# Reshaping a nanobody against a Streptosporangiales DNA-binding protein

The starting design is a nanobody that rests all three CDR loops against helices and loops of a DNA-binding protein from Streptosporangiales, possibly a single domain of it. However plausible they look, the structures and binding effects described here are computed predictions, not measurements.

Target: MPARRLVTALVRPPLRLDAGRVHGPGLPPPVVAAVDRLRAELAEAPFRAPTADRLGELGLTPPVLAVAERAGTILRLPGDIVLLPGADRAALRVLHDLPQPFTVGRAREALDAPRRVTIALLEHLHRQGRTERLPEGHRVPEDEQPGD

Starting nanobody: QVQLVESGGGLVQTGGSLRLSCAASGRTQALAAMGWFRQAPGKEREFVSSIEWFEGNTFYANSVKGRFTISRDNAKNTVYLQMNSLKAEDTAVYYCAAANYIPPNPAAPSEYTYWGQGTQVTVSS

Backbone model:
């Protein structure tokens, strides 16, 4: 098996925080565990953000979410949407490949995501200036290429 | 479900160059980071280099800075490691790693979900 275990993490850090928390493991074990469960949850469906009840089951309580967000280990969107960092740029890549303009329905199908998550992602991308809202739907401008 | 396949390893003399490739396949639409680790006999797997897929930010272990260059081809879902000025201590199995998220600590193997089988690089005198 590849080195997916935490053997290196256990060797590298004896779970010690470094100065400024930039250089050490930094995160409380319950936060690390909850983020690991979230990573597993979203592994095959990166845009299917868990429901509020499911977040609780994963250990992503409001205090844990706050710590995880500050540490950059999750992406939080309005409406209690919790995804992984980079999911917004991954969504943009998917939307870029659609015929332009596209509807929320088309985006939802392409992302394989619940409607609430799709709308939250589109609003987030719109606020960043990465998508445009049009009378006939949404558009990714030609100069907004993922990975430029 | 992302599969990673490394290629480009081989035998090379000190001072020589090699270019490794790692192609990702499967469900790659959320692929957000890829990188390289290496493991020499009797040693722990160590970080070599990584790249954030969308923004292109790169990270290097100090031991390879200035000699190795990581790059990506988004259209092919492929990351490359150009290895120049190779030294005997670069001899190792090189593993490609990937994640469907941007890892806050790109040097930690535990941050990566998917791993390749590895490709051998041998640097001889």
């Amino acid at each position: 098996m590849p080195a997916r275990r935490l053997v290196t993490a256990l060797v590298r850090p004896p779970l010690r925080l470094d100065a400024g928390r930039v250089h050490g493991p930094g995160l409380p074990p319950p936060v690390v565990a909850a983020v690991d469960r979230l990573r597993a949850e979203l592994a095959e469906a990166p845009f299917r953000a868990p429901t509020a009840d499911r977040l609780g089951e994963l250990g992503l309580t409001p205090p844990v979410l706050a710590v995880a967000e500050r540490a950059g280990t999750i992406l939080r969107l309005p409406g209690d949407i919790v995804l992984l960092p980079g999911a917004d740029r991954a969504a943009l890549r998917v939307l870029h490949d659609l015929p332009q303009p596209f509807t929320v329905g088309r985006a939802r199908e392409a992302l394989d995501a619940p409607r609430r998550v799709t709308i939250a992602l589109l609003e987030h991308l719109h606020r960043q200036g990465r998508t445009e809202r049009l009378p006939e739907g949404h558009r990714v401008p030609e100069d907004e290429q993922p990975g430029d | 479900q992302v599969q990673l396949v490394e290629s480009g390893g081989g035998l090379v003399q000190t001072g020589g160059s090699l270019r490794l490739s790692c192609a990702a396949s499967g469900r790659t639409q959320a692929l957000a980071a890829m990188g390289w680790f290496r493991q020499a006999p009797g040693k722990e797997r160590e970080f070599v280099s990584s790249i954030e897929w969308f923004e292109g930010n790169t990270f290097y272990a100090n031991s390879v800075k200035g000699r190795f260059t990581i790059s990506r081809d988004n259209a092919k879902n492929t990351v490359y490691l150009q290895m120049n000025s190779l030294k005997a201590e670069d001899t190792a199995v090189y593993y490609c790693a990937a994640a469907n998220y941007i890892p806050p600590n790109p040097a930690a193997p535990s941050e990566y979900t998917y791993w390749g089988q590895g490709t051998q690089v041998t640097v001889s005198s």

Numbering is sequential along each chain, not by an antibody scheme. CDR1 lies against target Glu44 and Pro46, and CDR2 meets target Arg89, Arg93 and the C-terminal tail. CDR3 reaches target Arg39 and the loop from Leu84 to Gly86. Each mutant is made from the baseline, the best design so far, and compared with it.

## 1. Q29W

What does a tryptophan do at CDR1 position 29?

Q29W is expected to be a much weaker binder. Gln29 only grazes target Phe47, Ala90, Arg93 and Val94, whereas the tryptophan presses against Phe47 and Val94. The nanobody shifts, perhaps to accommodate the ring, but the added contacts do not explain the loss.

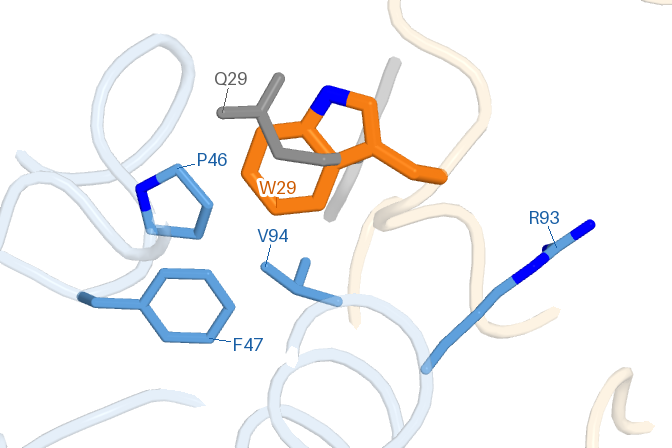
Q29W near target Phe47, Arg93 and Val94, with the old side chain gray, the new one orange and target residues blue. The close-ups each come from a single predicted structure, whose polar contacts are dashed; the description keeps to bonds found in a majority of the models.

## 2. Y101D

What happens when CDR3's Tyr101 becomes aspartate?

A much weaker binder is predicted. The tyrosine lies against target Arg39 and Leu84, and the mutant cannot be placed reliably. Aspartate could in principle pair with arginine, but it probably cannot replace the ring's broad packing surface.

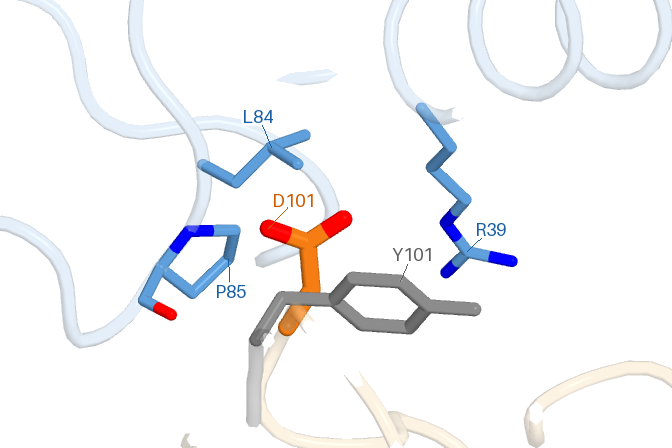
Y101D laid onto the earlier pose, beside target Arg39, Leu84 and Pro85.

## 3. Q29R

How does arginine fare at position 29?

Q29R is expected to be a stronger binder and becomes the baseline. In a shifted pose, glutamine's glancing contacts give way to hydrogen bonds, from the arginine's backbone to target Arg93 and from its side chain to the backbone of target Ala110. A long, flexible hydrogen-bond donor seems to suit this spot better than a rigid ring.

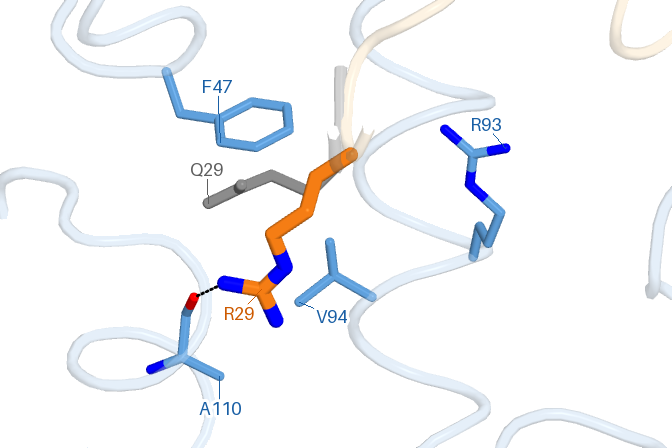
Q29R among target Phe47, Arg93, Val94 and Ala110.

## 4. R29L/N105V

What comes of leucine at position 29 with valine at CDR3 position 105?

Predicted binding falls sharply. No dependable pose emerges, and leucine cannot make arginine's side-chain hydrogen bond to target Ala110. Since the binder's Asn105 has no lasting target contact, R29L is the likelier cause, though the pair leaves this unproven.

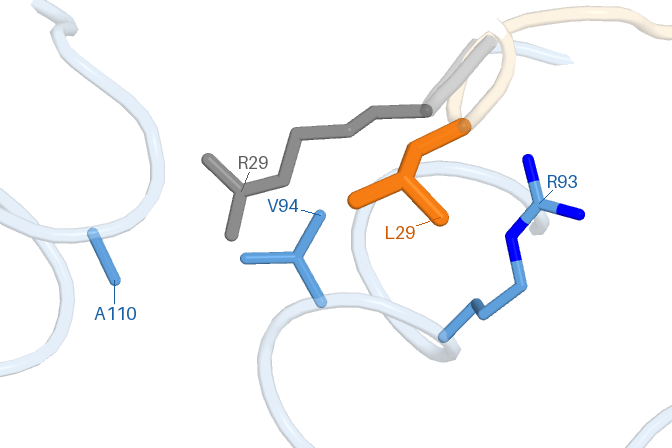
R29L laid onto the earlier pose, near target Arg93, Val94 and Ala110.

## 5. P104I

What if isoleucine replaces Pro104 in CDR3?

This mutant is expected to be a far weaker binder. Isoleucine keeps proline's contact with target Thr73 and adds Gly72, but the nanobody moves and its Phe54 leaves target Pro146. Proline's constrained backbone may help shape the loop.

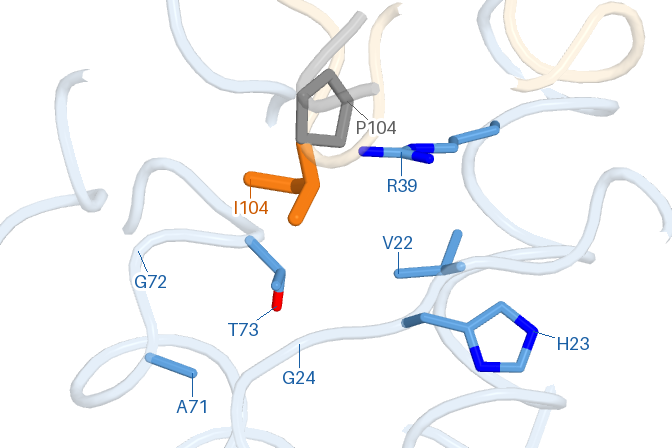
P104I near target Arg39, Gly72 and Thr73.

## 6. N100F/E111Q

How do phenylalanine at 100 and glutamine at 111 work together in CDR3?

The pair is expected to give a stronger binder, and both join the baseline. Asn100 merely brushes target Ala43, while Phe100 settles against target Glu44 and Pro46. Gln111 gives up glutamate's salt bridge to target Arg39.

As the pose adjusts, the binder's Arg27 trades a salt bridge with target Glu44 for a hydrogen bond to the backbone of target Leu111. Its Arg29 leaves target Ala110 and lies against target Arg93, despite their like charges. The new aromatic packing may outweigh the losses, but neither substitution is tested alone.

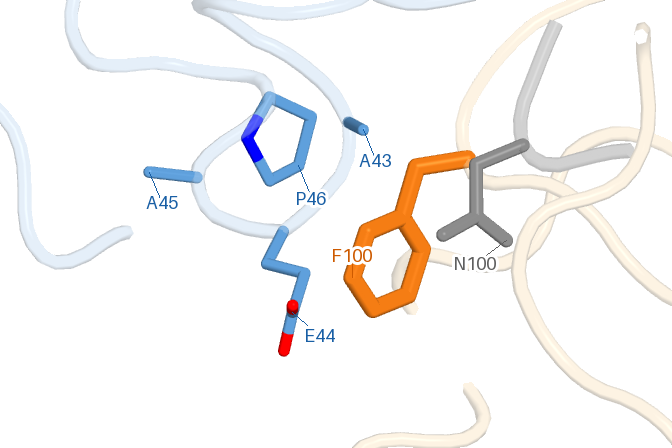
N100F beside target Ala43, Glu44 and Pro46.

## 7. A30N

What is the effect of asparagine at CDR1 position 30?

A30N is predicted to bind much more weakly. Ala30 sits against target Phe47, and with asparagine the nanobody finds no convincing placement. A larger, polar group probably fits poorly beside that ring.

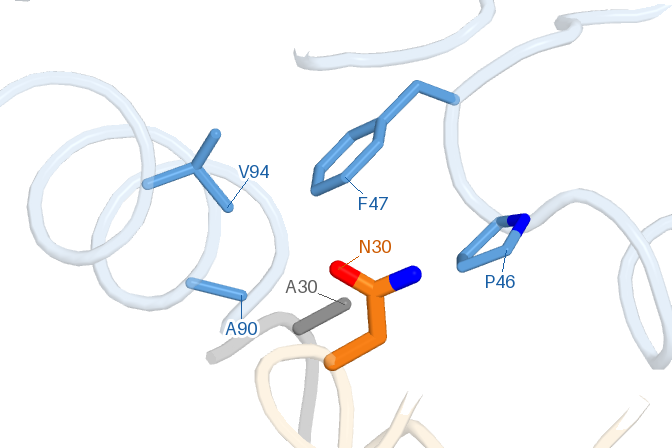
A30N near target Pro46, Phe47 and Val94.

## 8. A30T/N57Q

What about threonine there, with glutamine at CDR2 position 57?

A weaker binder is expected, though the drop is smaller than with A30N. Thr30 touches target Pro46 as well as Phe47, and the binder's Phe100 gains packing. However, its Arg27 loses target Leu111, and its Arg29 loses target Val94 and Asp97. Position 57 makes no stable contact in either form, so extra bulk at 30 may be displacing its neighbors.

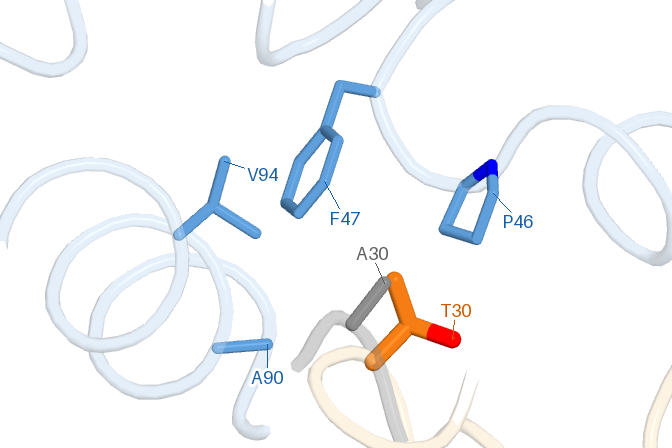
A30T near target Pro46, Phe47 and Val94.

## 9. F54A/F100W

What follows from shrinking CDR2's Phe54 to alanine while enlarging Phe100 to tryptophan?

The result is expected to be a much weaker binder, and its pose is uncertain. In the baseline, Phe54 meets target Arg89, Leu92, Gln145 and Pro146, and Phe100 meets target Glu44 and Pro46. Lost packing at 54, crowding at 100 or both could be responsible.

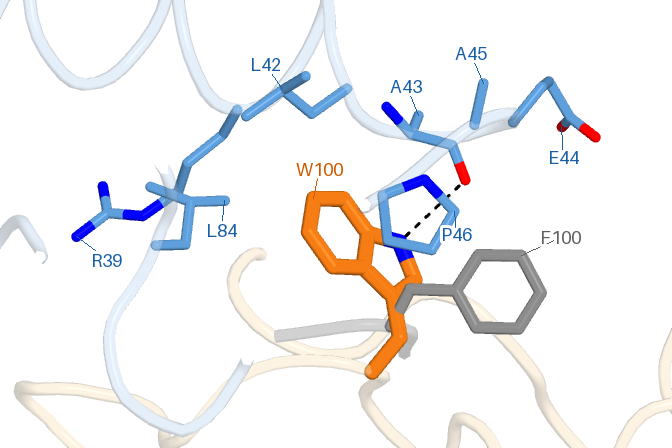
F100W near target Ala43, Glu44, Pro46 and Leu84.

## 10. I102N/Y114R

How does CDR3 respond to asparagine at 102 and arginine at 114?

Modelled binding is far weaker, with no trustworthy pose. Ile102 covers target Pro85 and Gly86 and forms a backbone-to-backbone hydrogen bond with Pro85, whereas Tyr114 only skims target Ala43 and Glu44. Losing isoleucine's nonpolar surface is a plausible cause, but Y114R may contribute.

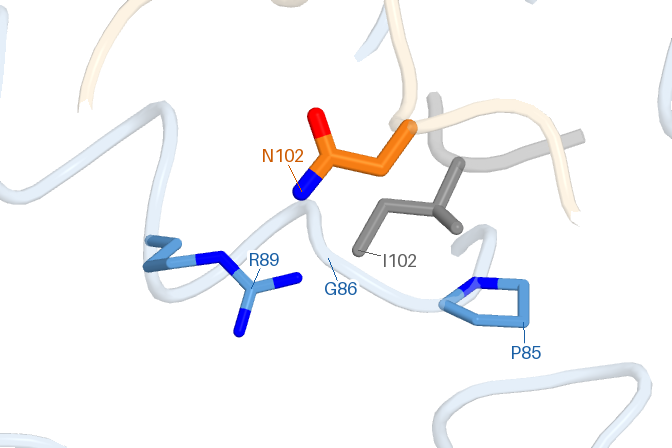
I102N beside target Pro85, Gly86 and Arg89.

## 11. F54S

What does serine alone do at position 54?

F54S is expected to bind about as well as the baseline, which keeps Phe54. Serine still touches target Arg89 but gives up Leu92, Gln145 and Pro146. The ring thus seems dispensable, which casts suspicion on F100W in mutant 9, although alanine is not serine.

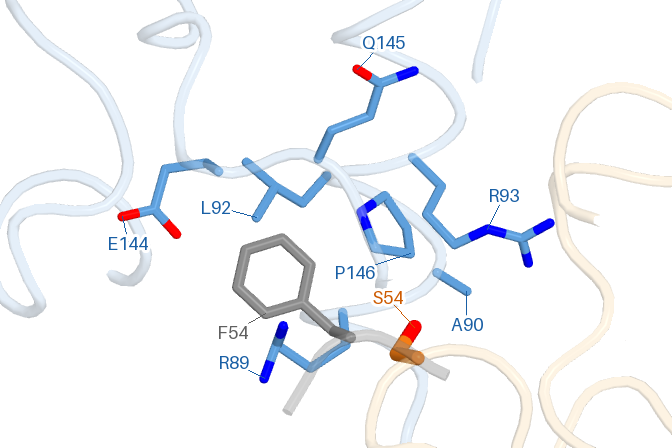
F54S near target Arg89, Leu92, Gln145 and Pro146.

## 12. A32V/A99V

What happens with valines replacing Ala32 in CDR1 and Ala99 in CDR3?

This is expected to be a stronger binder, and both substitutions are carried forward. Val32 rests on target Gly86, which alanine scarcely reaches. Position 99 has no persistent target contact before or after. Val32 may fill a small gap and Val99 may brace the loop, but their shares cannot be separated.

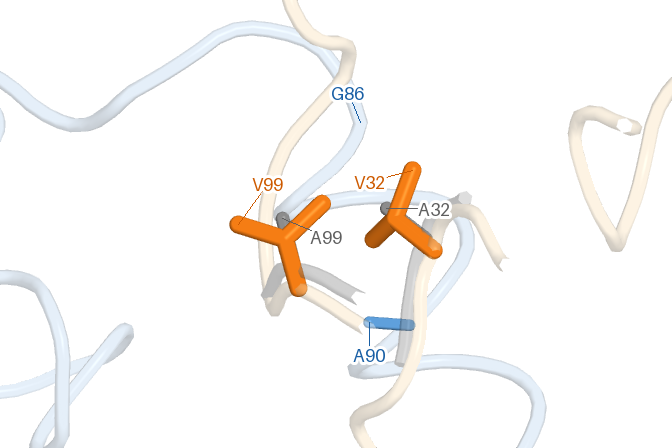
A32V/A99V with target Gly86 and Ala90.

## 13. R27Q/L31D

How do glutamine at 27 and aspartate at 31 fare in CDR1?

The prediction is a much weaker binder. Arg27 lies along target Phe47 and hydrogen-bonds to the backbone of target Leu111, and glutamine does neither in the shifted pose. Asp31 preserves leucine's backbone hydrogen bond to target Arg93. This points toward R27Q, without excluding a cost from the new charge at 31.

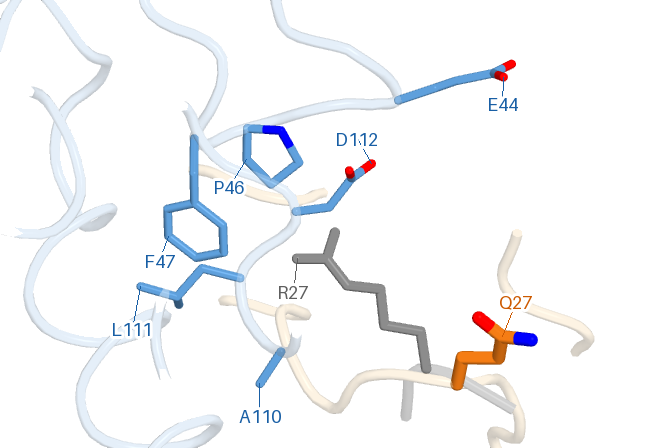
R27Q near target Glu44, Phe47 and Leu111.

## 14. F54W

What does tryptophan do at position 54?

Expected binding is essentially unchanged, so Phe54 stays. The pose moves, and tryptophan adds target Glu144 and Gln145 to phenylalanine's contacts with Arg89, Leu92, Arg93 and Pro146. As with serine, contact with the target's tail appears to matter little, perhaps because the tail is flexible.

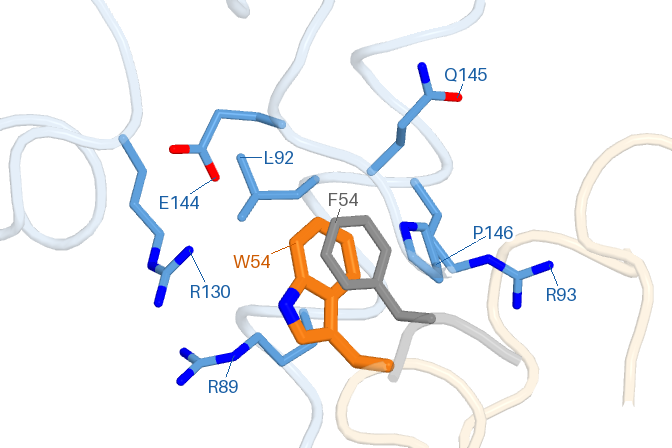
F54W near target Arg89, Arg93, Glu144 and Pro146.

## 15. R27F/N57A

What comes of phenylalanine at 27 with alanine at 57?

This mutant is expected to be a far weaker binder. Phe27 loses arginine's hold on target Phe47 and Leu111 and hardly reaches target Pro46. The nanobody shifts, and its Arg29 and Phe100 lose packing against target Asp97 and Glu44, respectively. Position 57 still has no sustained contact, so the missing arginine is again the likelier cause.

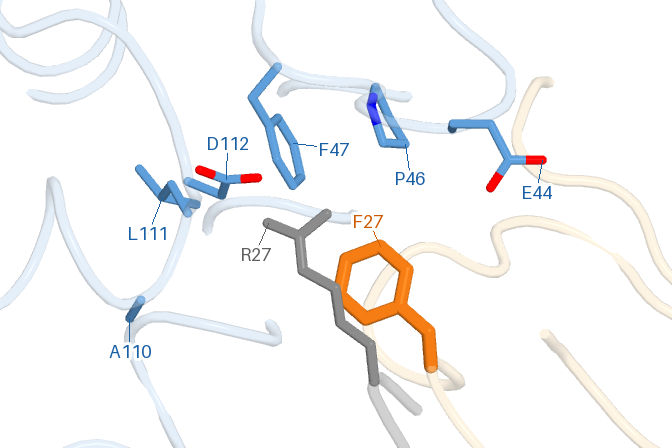
R27F near target Pro46, Phe47 and Leu111.

## What does this target want from a binder?

The best design carries Q29R/A32V/A99V/N100F/E111Q and is expected to be a much stronger binder than the starting nanobody, with a confidently modelled interface.

Final nanobody: QVQLVESGGGLVQTGGSLRLSCAASGRTRALVAMGWFRQAPGKEREFVSSIEWFEGNTFYANSVKGRFTISRDNAKNTVYLQMNSLKAEDTAVYYCAAVFYIPPNPAAPSQYTYWGQGTQVTVSS

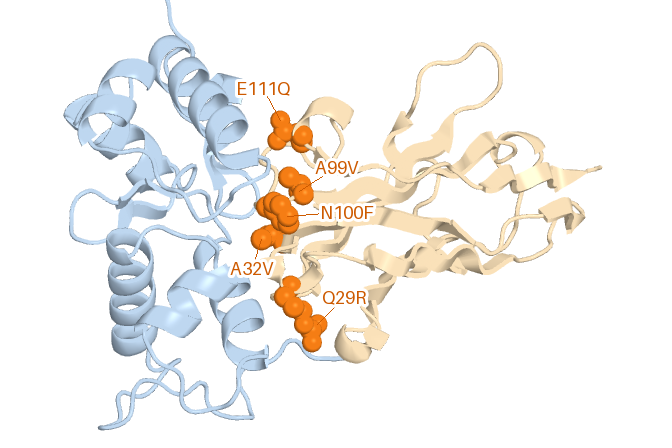
The final complex, with the target pale blue, the binder pale orange and side chains that differ from the start as orange spheres.

In CDR1, the predictions favor arginines. Arg27 reaches target Phe47 and Leu111, while Arg29 lies along target Arg93 and Val94 and forms a salt bridge with Asp97. They also favor a small alanine at 30, against target Phe47, and valines at 32 and 99 as a pair.

In CDR3, they favor aromatic and nonpolar side chains: Phe100 (introduced with Gln111) against target Glu44 and Pro46, Tyr101 against target Arg39 and Leu84, Ile102 against target Pro85 and Gly86, and proline at 104. CDR2 position 54 is permissive, accepting serine or tryptophan.

The predictions argue against hydrophobic residues at 29, larger polar ones at 30, aspartate at 101 and isoleucine at 104. Less directly, through paired substitutions, they discourage replacing Arg27, enlarging Phe100 or making position 102 polar. Extra contact alone does not ensure stronger predicted binding, especially when it disturbs neighboring interactions.